# Design review: a minibinder against a chorismate mutase domain

A phenylalanine on a helix lies at the centre of this site on a chorismate mutase domain-containing protein from Synechococcales. A second phenylalanine and nearby leucines extend the nonpolar surface, with charged residues around it.

Target sequence: MNDGPADSLLGSLCREMGKLLSRRRQIATQLTRCRDAGLIRRLQGELQRMAVRQAEVHAVGLALRRAPGLDPFSVAFLVELSRRHSLA

Starting binder, 76 residues: MKEIQELGKEYLKTGDEKVLEKLARLIAADDEPIDVRMFFFELYEEFKSSGELTPETLAGHKRIVAFTFSVIEANS

Predicted starting complex, target first:
Amino acid sequence: MNDGPADSLLGSLCREMGKLLSRRRQIATQLTRCRDAGLIRRLQGELQRMAVRQAEVHAVGLALRRAPGLDPFSVAFLVELSRRHSLA
Amino acid sequence: MKEIQELGKEYLKTGDEKVLEKLARLIAADDEPIDVRMFFFELYEEFKSSGELTPETLAGHKRIVAFTFSVIEANS
């Protein structure tokens, strides 16, 4: 399907990862200036849940690499986008 | 951007799926801000959904890549 305007699984997962990574950056910035222990705990919990979801998406991306008929560019993009990188 | 352009040229010349994978990984890499990475992805999706291009054929894939690069050059 070369003209699917509806969300495909690949497109949906890539967009979800985009939102997740943007939110992660925002939380990292908030944590550098936040002094409220309650808010810090909530933000750290969100980061933990996001790390779990990122790992789930990465596993789906790896499974999709084995499926025939999918756009190889989009699959490779998803796999790399969802790859866990160390926080520096 | 030069590395992306060189890989795109190699893909258009060879049709090598390994080159296409390397290109996708380079664009998605954590070397660029997430907004830039998602901009390239959405642009690729727009060209793919146009109805004139198909990723299932080498010719279609080459045209999608070429359109993506022309927009990247225009915005750099």

The starting binder approached these phenylalanines, target F77 and F73, mainly through helices 2 and 3. All structures and outcomes were computed rather than measured, so each binding effect is a prediction. Each mutant was made from, and compared with, the best design so far, called the reference.

## Helix 3 and the periphery

For the F41I/G51Q mutant, binding was expected to be far weaker than the starting design's. Binder F41 had rested against target C14 and F77, while G51 had no lasting contact. The mutant could not be placed reliably. Loss of the broad aromatic face was a plausible cause, though neither substitution was tried alone.

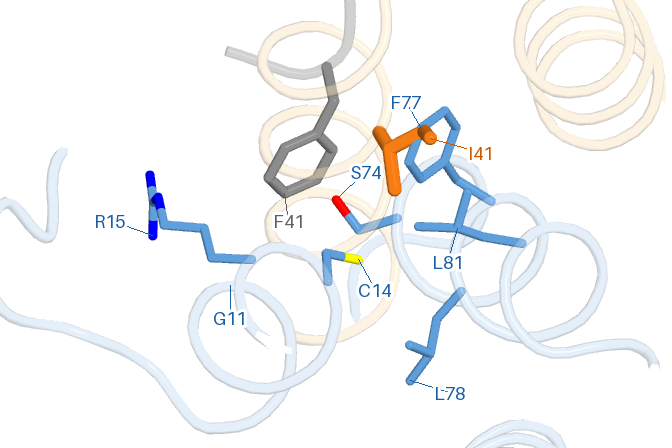
F41I laid onto the earlier pose near target C14, S74 and F77, with the old side chain gray, the new one orange and target residues blue. Throughout, dashed lines are the polar contacts of just the one model drawn; the description keeps to bonds found in a majority of the models.

Modelling suggested that D30S/H61N left affinity higher than before, and this mutant became the reference. Binder D30 had touched target H85, and H61 target P72; neither replacement kept a steady contact. Binder A29 now met target E80 and K48 leaned on target D71, but other contacts disappeared, including binder D35's salt bridge to target R25. This mixed exchange did not clearly explain the gain.

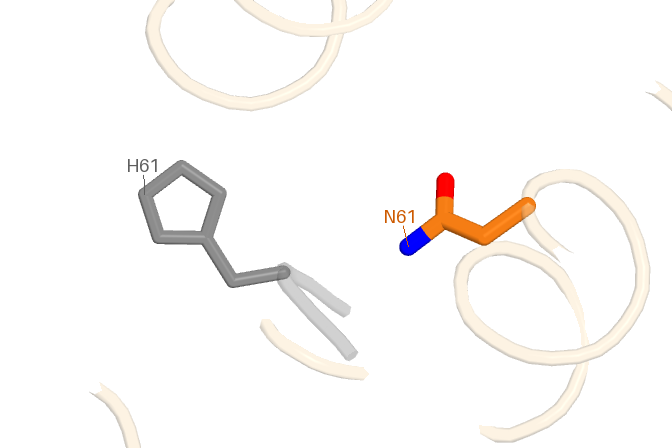
H61N, with the old binder laid onto the new pose and no target residue close enough to draw.

The P33Y mutant's predicted affinity sank far below the reference. Binder P33 had no steady target contact, yet the mutant had no dependable binding mode. Proline often suits a helix's first turn, so a bulky tyrosine may have disturbed the start of helix 3.

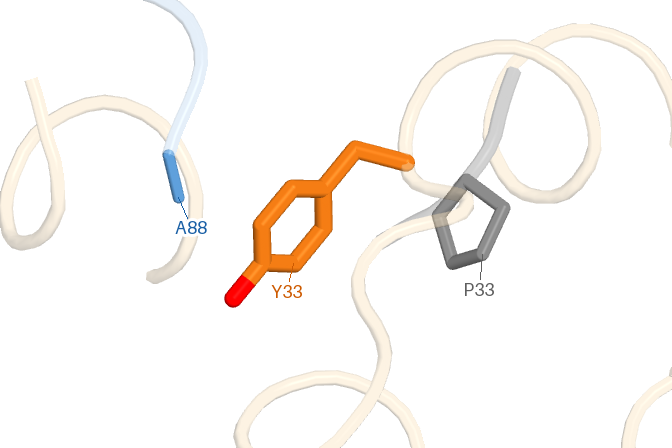
P33Y beside target A88.

## Helix 2 against target F73, F77 and E80

Binder substitution R25K was expected to weaken the complex. The arginine had only grazed target A76 and E80, whereas lysine lay against E80. With the charge preserved and that contact fuller, the interface offered no evident reason for the decline.

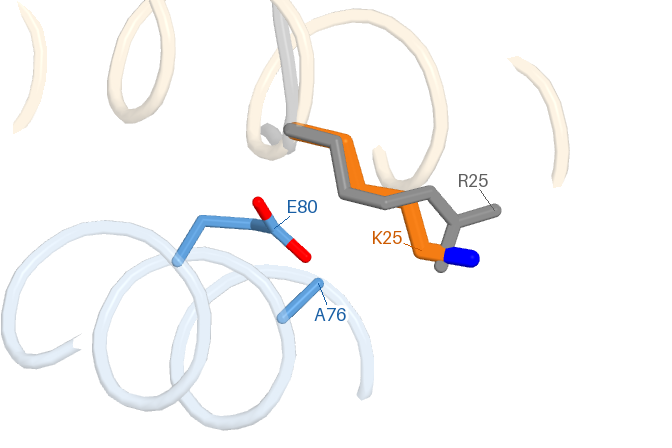
Binder R25K beside target A76 and E80.

A24G was predicted to benefit binding and was carried forward. Alanine had sat against target F73, A76 and F77, which glycine hardly reached. However, binder L23 gained contact with target F73, and I27 with target F77. Removing the methyl group may have let these larger neighbours settle onto the rings.

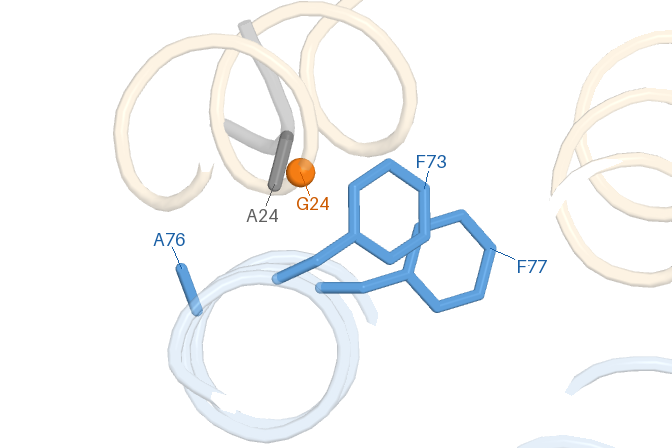
A24G facing target F73, A76 and F77.

For L20F/G24A, the expectation was much weaker binding than the reference's. Both new residues touched target F73, but position 20 lost target P72, and binder L23 and I27 came off the target's phenylalanines. Added bulk perhaps held helix 2 away. That fitted the earlier preference for glycine, although L20F's share remained unknown.

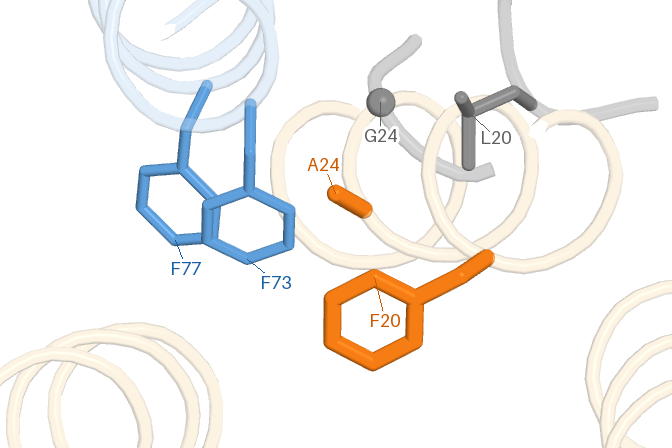
L20F/G24A near target F73 and F77, with the old binder laid onto the new pose.

## The surface around target G18

The model indicated that I27L/M38S left affinity far lower than before, with no trustworthy placement. Binder I27 had covered target F73 and F77, while M38 spanned target R15, G18 and F77. A glycine leaves room on a helix for a partner's long side chain, and serine probably could not fill it. I27L may also have contributed.

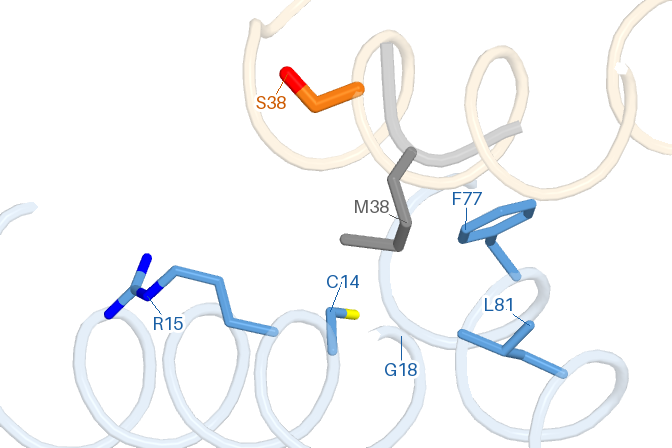
M38S opposite target R15, G18 and F77.

The computed affinity of I34L/M38V fell far below the reference. At binder position 34, leucine kept target G18 and L21 but lost S22 and L81. At position 38, valine merely brushed target F77. Both replacements were hydrophobic, suggesting that this surface also needed reach and shape.

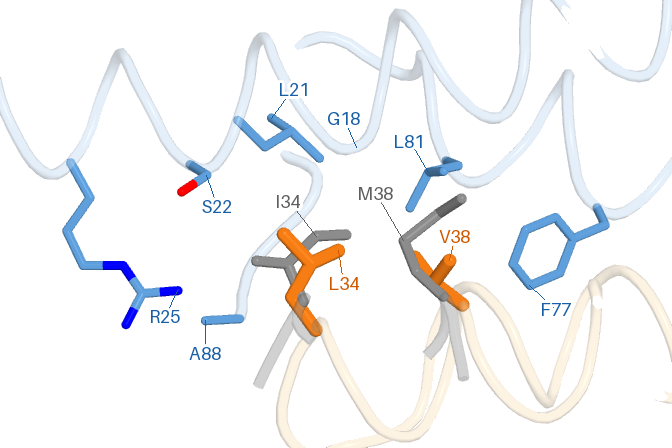
I34L/M38V near target G18, L21, S22, F77 and L81.

## The edge at target D71

K48N was expected to weaken the complex severely. Binder K48 had lain against target D71 and formed a salt bridge with it, and the mutant found no convincing position. Asparagine is shorter and neutral, so the loss of that charge pair was a likely cause.

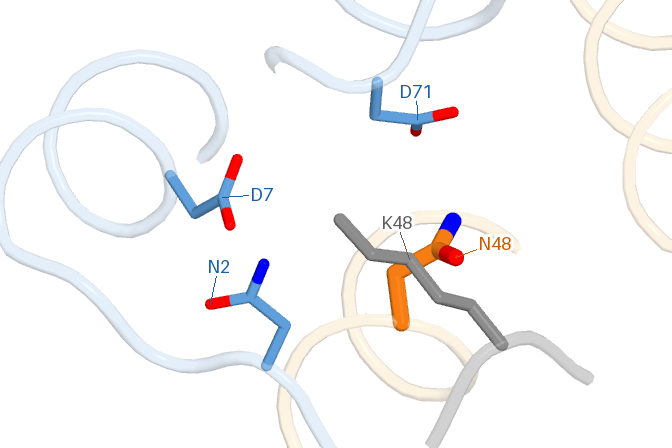
K48N laid onto the earlier pose near target N2, D7 and D71.

E45A was predicted to be neutral for binding and was not kept. Binder E45 had been close to the similarly charged target D71, while alanine lightly touched target R15. Any relief from repulsion was apparently small or offset.

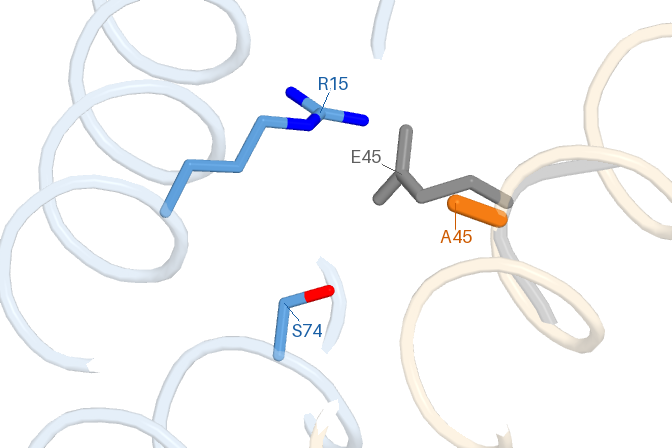
E45A near target R15 and S74.

## Around the target's phenylalanine pair

For M38N/Y44I, modelled binding was far weaker than the reference's, and no reliable arrangement emerged. Binder Y44 had hydrogen-bonded to target D71 and rested on target F73. Isoleucine's side chain cannot make that bond, and asparagine lacks M38's nonpolar reach, so either substitution could have been responsible.

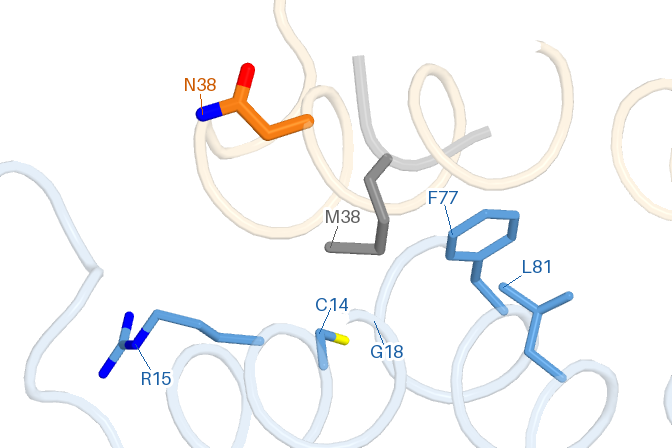
M38N facing target R15, G18 and F77.

The prediction for E17Y/A28R put affinity much lower than before, with the binder's position uncertain. Binder E17 had touched target P72, and A28 had nestled among target F77, E80 and L81. A long, charged arginine may have overcrowded that space, though its effect was not separated from the tyrosine's.

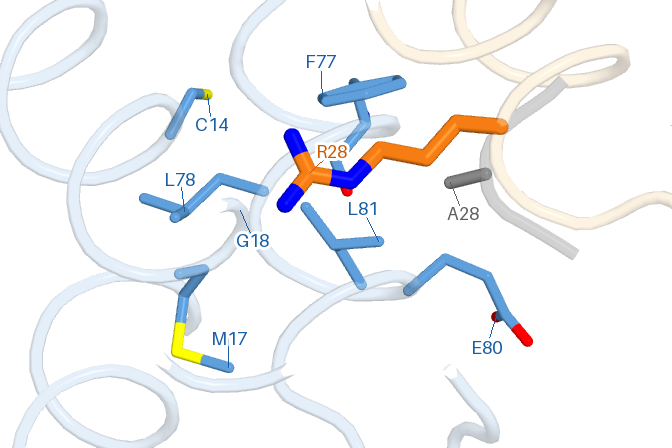
A28R laid onto the earlier pose near target F77, E80 and L81.

The L23M/R25F mutant's predicted affinity stayed about level, and the reference stood. Binder position 23 still met target F73, and position 25 still met target E80. Methionine seemed an adequate stand-in for leucine, and a positive charge at binder position 25 appeared dispensable in this pairing.

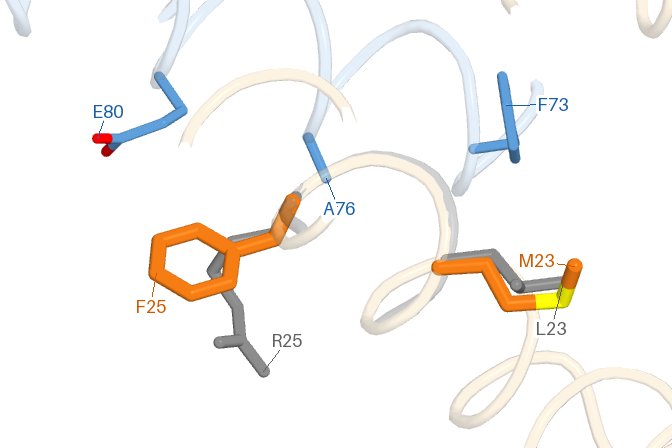
L23M/R25F beside target F73, A76 and E80.

I27E/Y44I was expected to destabilize the complex greatly, and it gave no credible binding geometry. Glutamate put a charge where binder I27 had met target F73 and F77, while Y44I again removed a hydrogen-bond donor for target D71. Both were plausible liabilities, but neither was isolated.

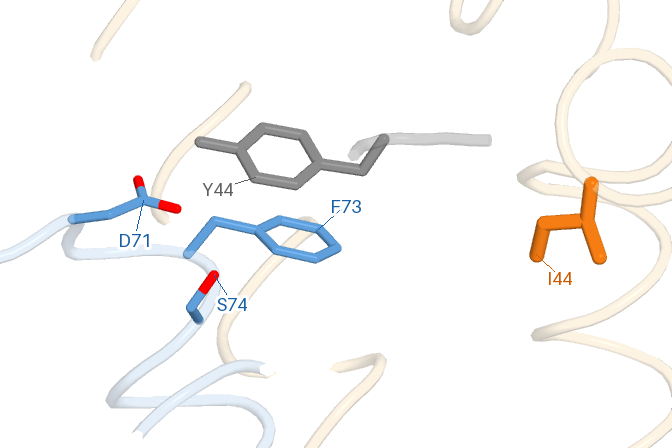
Y44I laid onto the earlier pose near target D71, F73 and S74.

## Helix 3 against target F77 and L81

R37A was predicted to favor binding and became the reference. Binder R37 had only skimmed target F77, L81 and L87, whereas alanine sat directly on F77. The binder shifted: its D31 gained a backbone hydrogen bond to target R25, F41 reached target S74, and E45 formed a salt bridge with target R15. Binder L23 and I27 left the phenylalanines. Removing a bulky charge probably let helix 3 seat more closely.

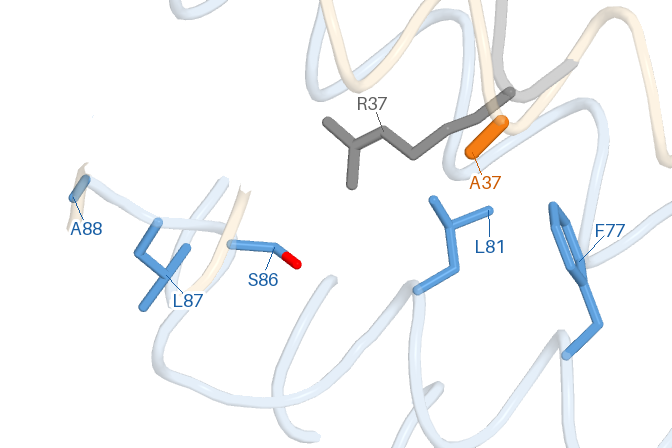
R37A near target F77, L81 and L87.

For M38Q, binding was expected to be far weaker than the new reference's. Binder M38 had contacted target C14, R15, G18, F77 and L81, and glutamine retained only L81. Binder I34 and A37 also lost target L21 and F77, respectively. Because glutamine is similar in length, this single substitution pointed to methionine's nonpolar character as important.

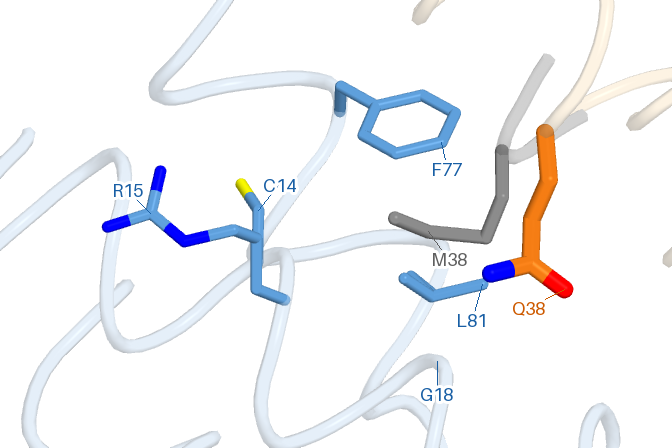
M38Q among target C14, R15, G18, F77 and L81.

## Helix 4 and the polar margins

Modelling suggested that S49M/I72Q lowered affinity. Binder position 49 lost a faint contact with target M1, and position 72 came away from target H85. Binder E42's salt bridge to target R15 and D31's hydrogen bond to target R25 also vanished. These losses perhaps outweighed a restored salt bridge from binder D35 to target R25.

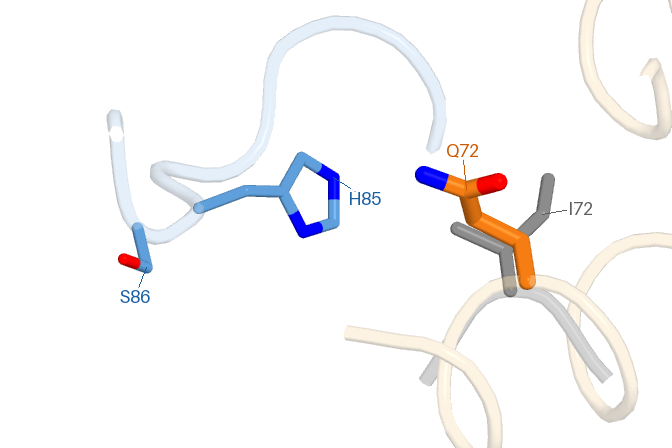
I72Q beside target H85 and S86.

The E32S mutant's computed affinity remained roughly level with the reference, and it was not adopted. Both residues at this binder loop position made only glancing contact with target R25, so the acidic group probably contributed little.

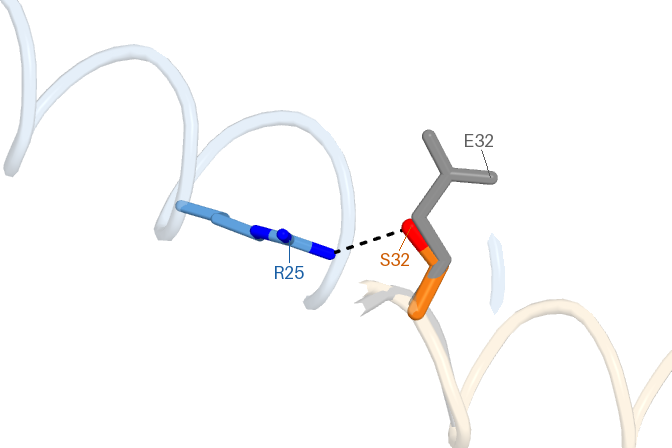
E32S near target R25.

Y44H/E73R was expected to strengthen the complex and was kept. Histidine preserved tyrosine's hydrogen bond to target D71 and its contacts with target D71 and F73. Binder E73 had scarcely reached target H85, whereas R73 formed a salt bridge with target E80. Binder N61 also met target F73. The new charge pair was a reasonable explanation, but neither substitution was tested alone.

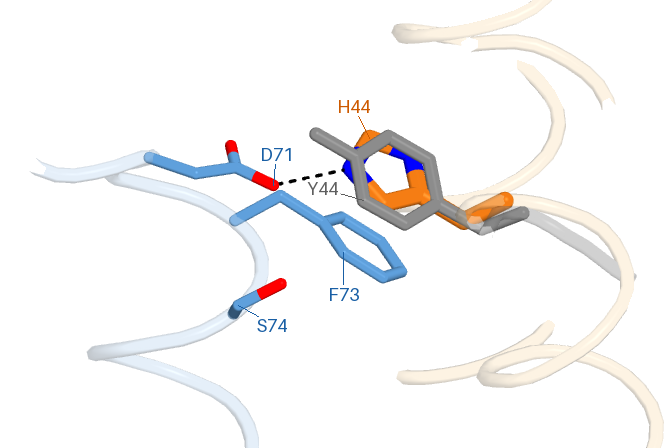
Y44H beside target D71, F73 and S74.

## The whole interface

That mutant was the best design overall, with predicted binding far better than the start's. It carried A24G/D30S/R37A/Y44H/H61N/E73R, and its confidently modelled interface ran mainly along helices 3 and 4.

Final sequence: MKEIQELGKEYLKTGDEKVLEKLGRLIAASDEPIDVAMFFFELHEEFKSSGELTPETLAGNKRIVAFTFSVIRANS

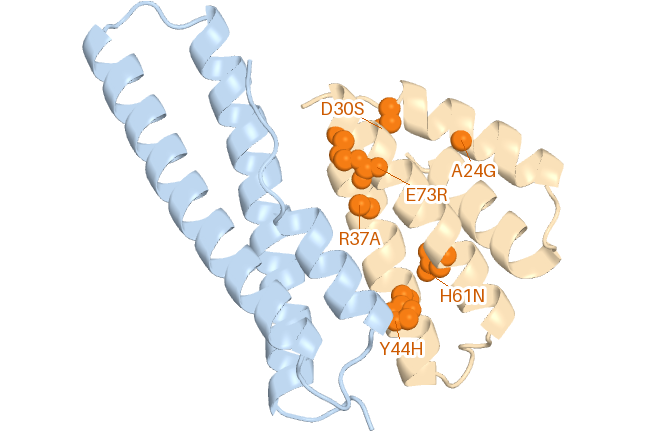
The final complex, with the target pale blue, the binder pale orange and side chains that differ from the start as orange spheres.

The predictions favored close nonpolar cover from target F77 across to G18 and L21. On the binder, that meant a long, flexible methionine at 38 and a small residue at 37, alongside I34 and aromatic F41. From helix 4, V65 and F69 also covered target F77, while L58, N61 and K62 met target F73.

Around that core, the favored design matched charges: binder K48 with target D7 and D71, E42 and E45 with target R15, and R73 with target E80. Binder position 44 held a ring able to hydrogen-bond to target D71, either tyrosine or histidine.

The predictions argued most directly against a polar residue at binder position 38, a short neutral one at 48, arginine at 37 and tyrosine in place of P33. Less certainly, because they came only in paired substitutions, short side chains at 38 and isoleucine in place of the rings at 41 and 44 were also choices to avoid.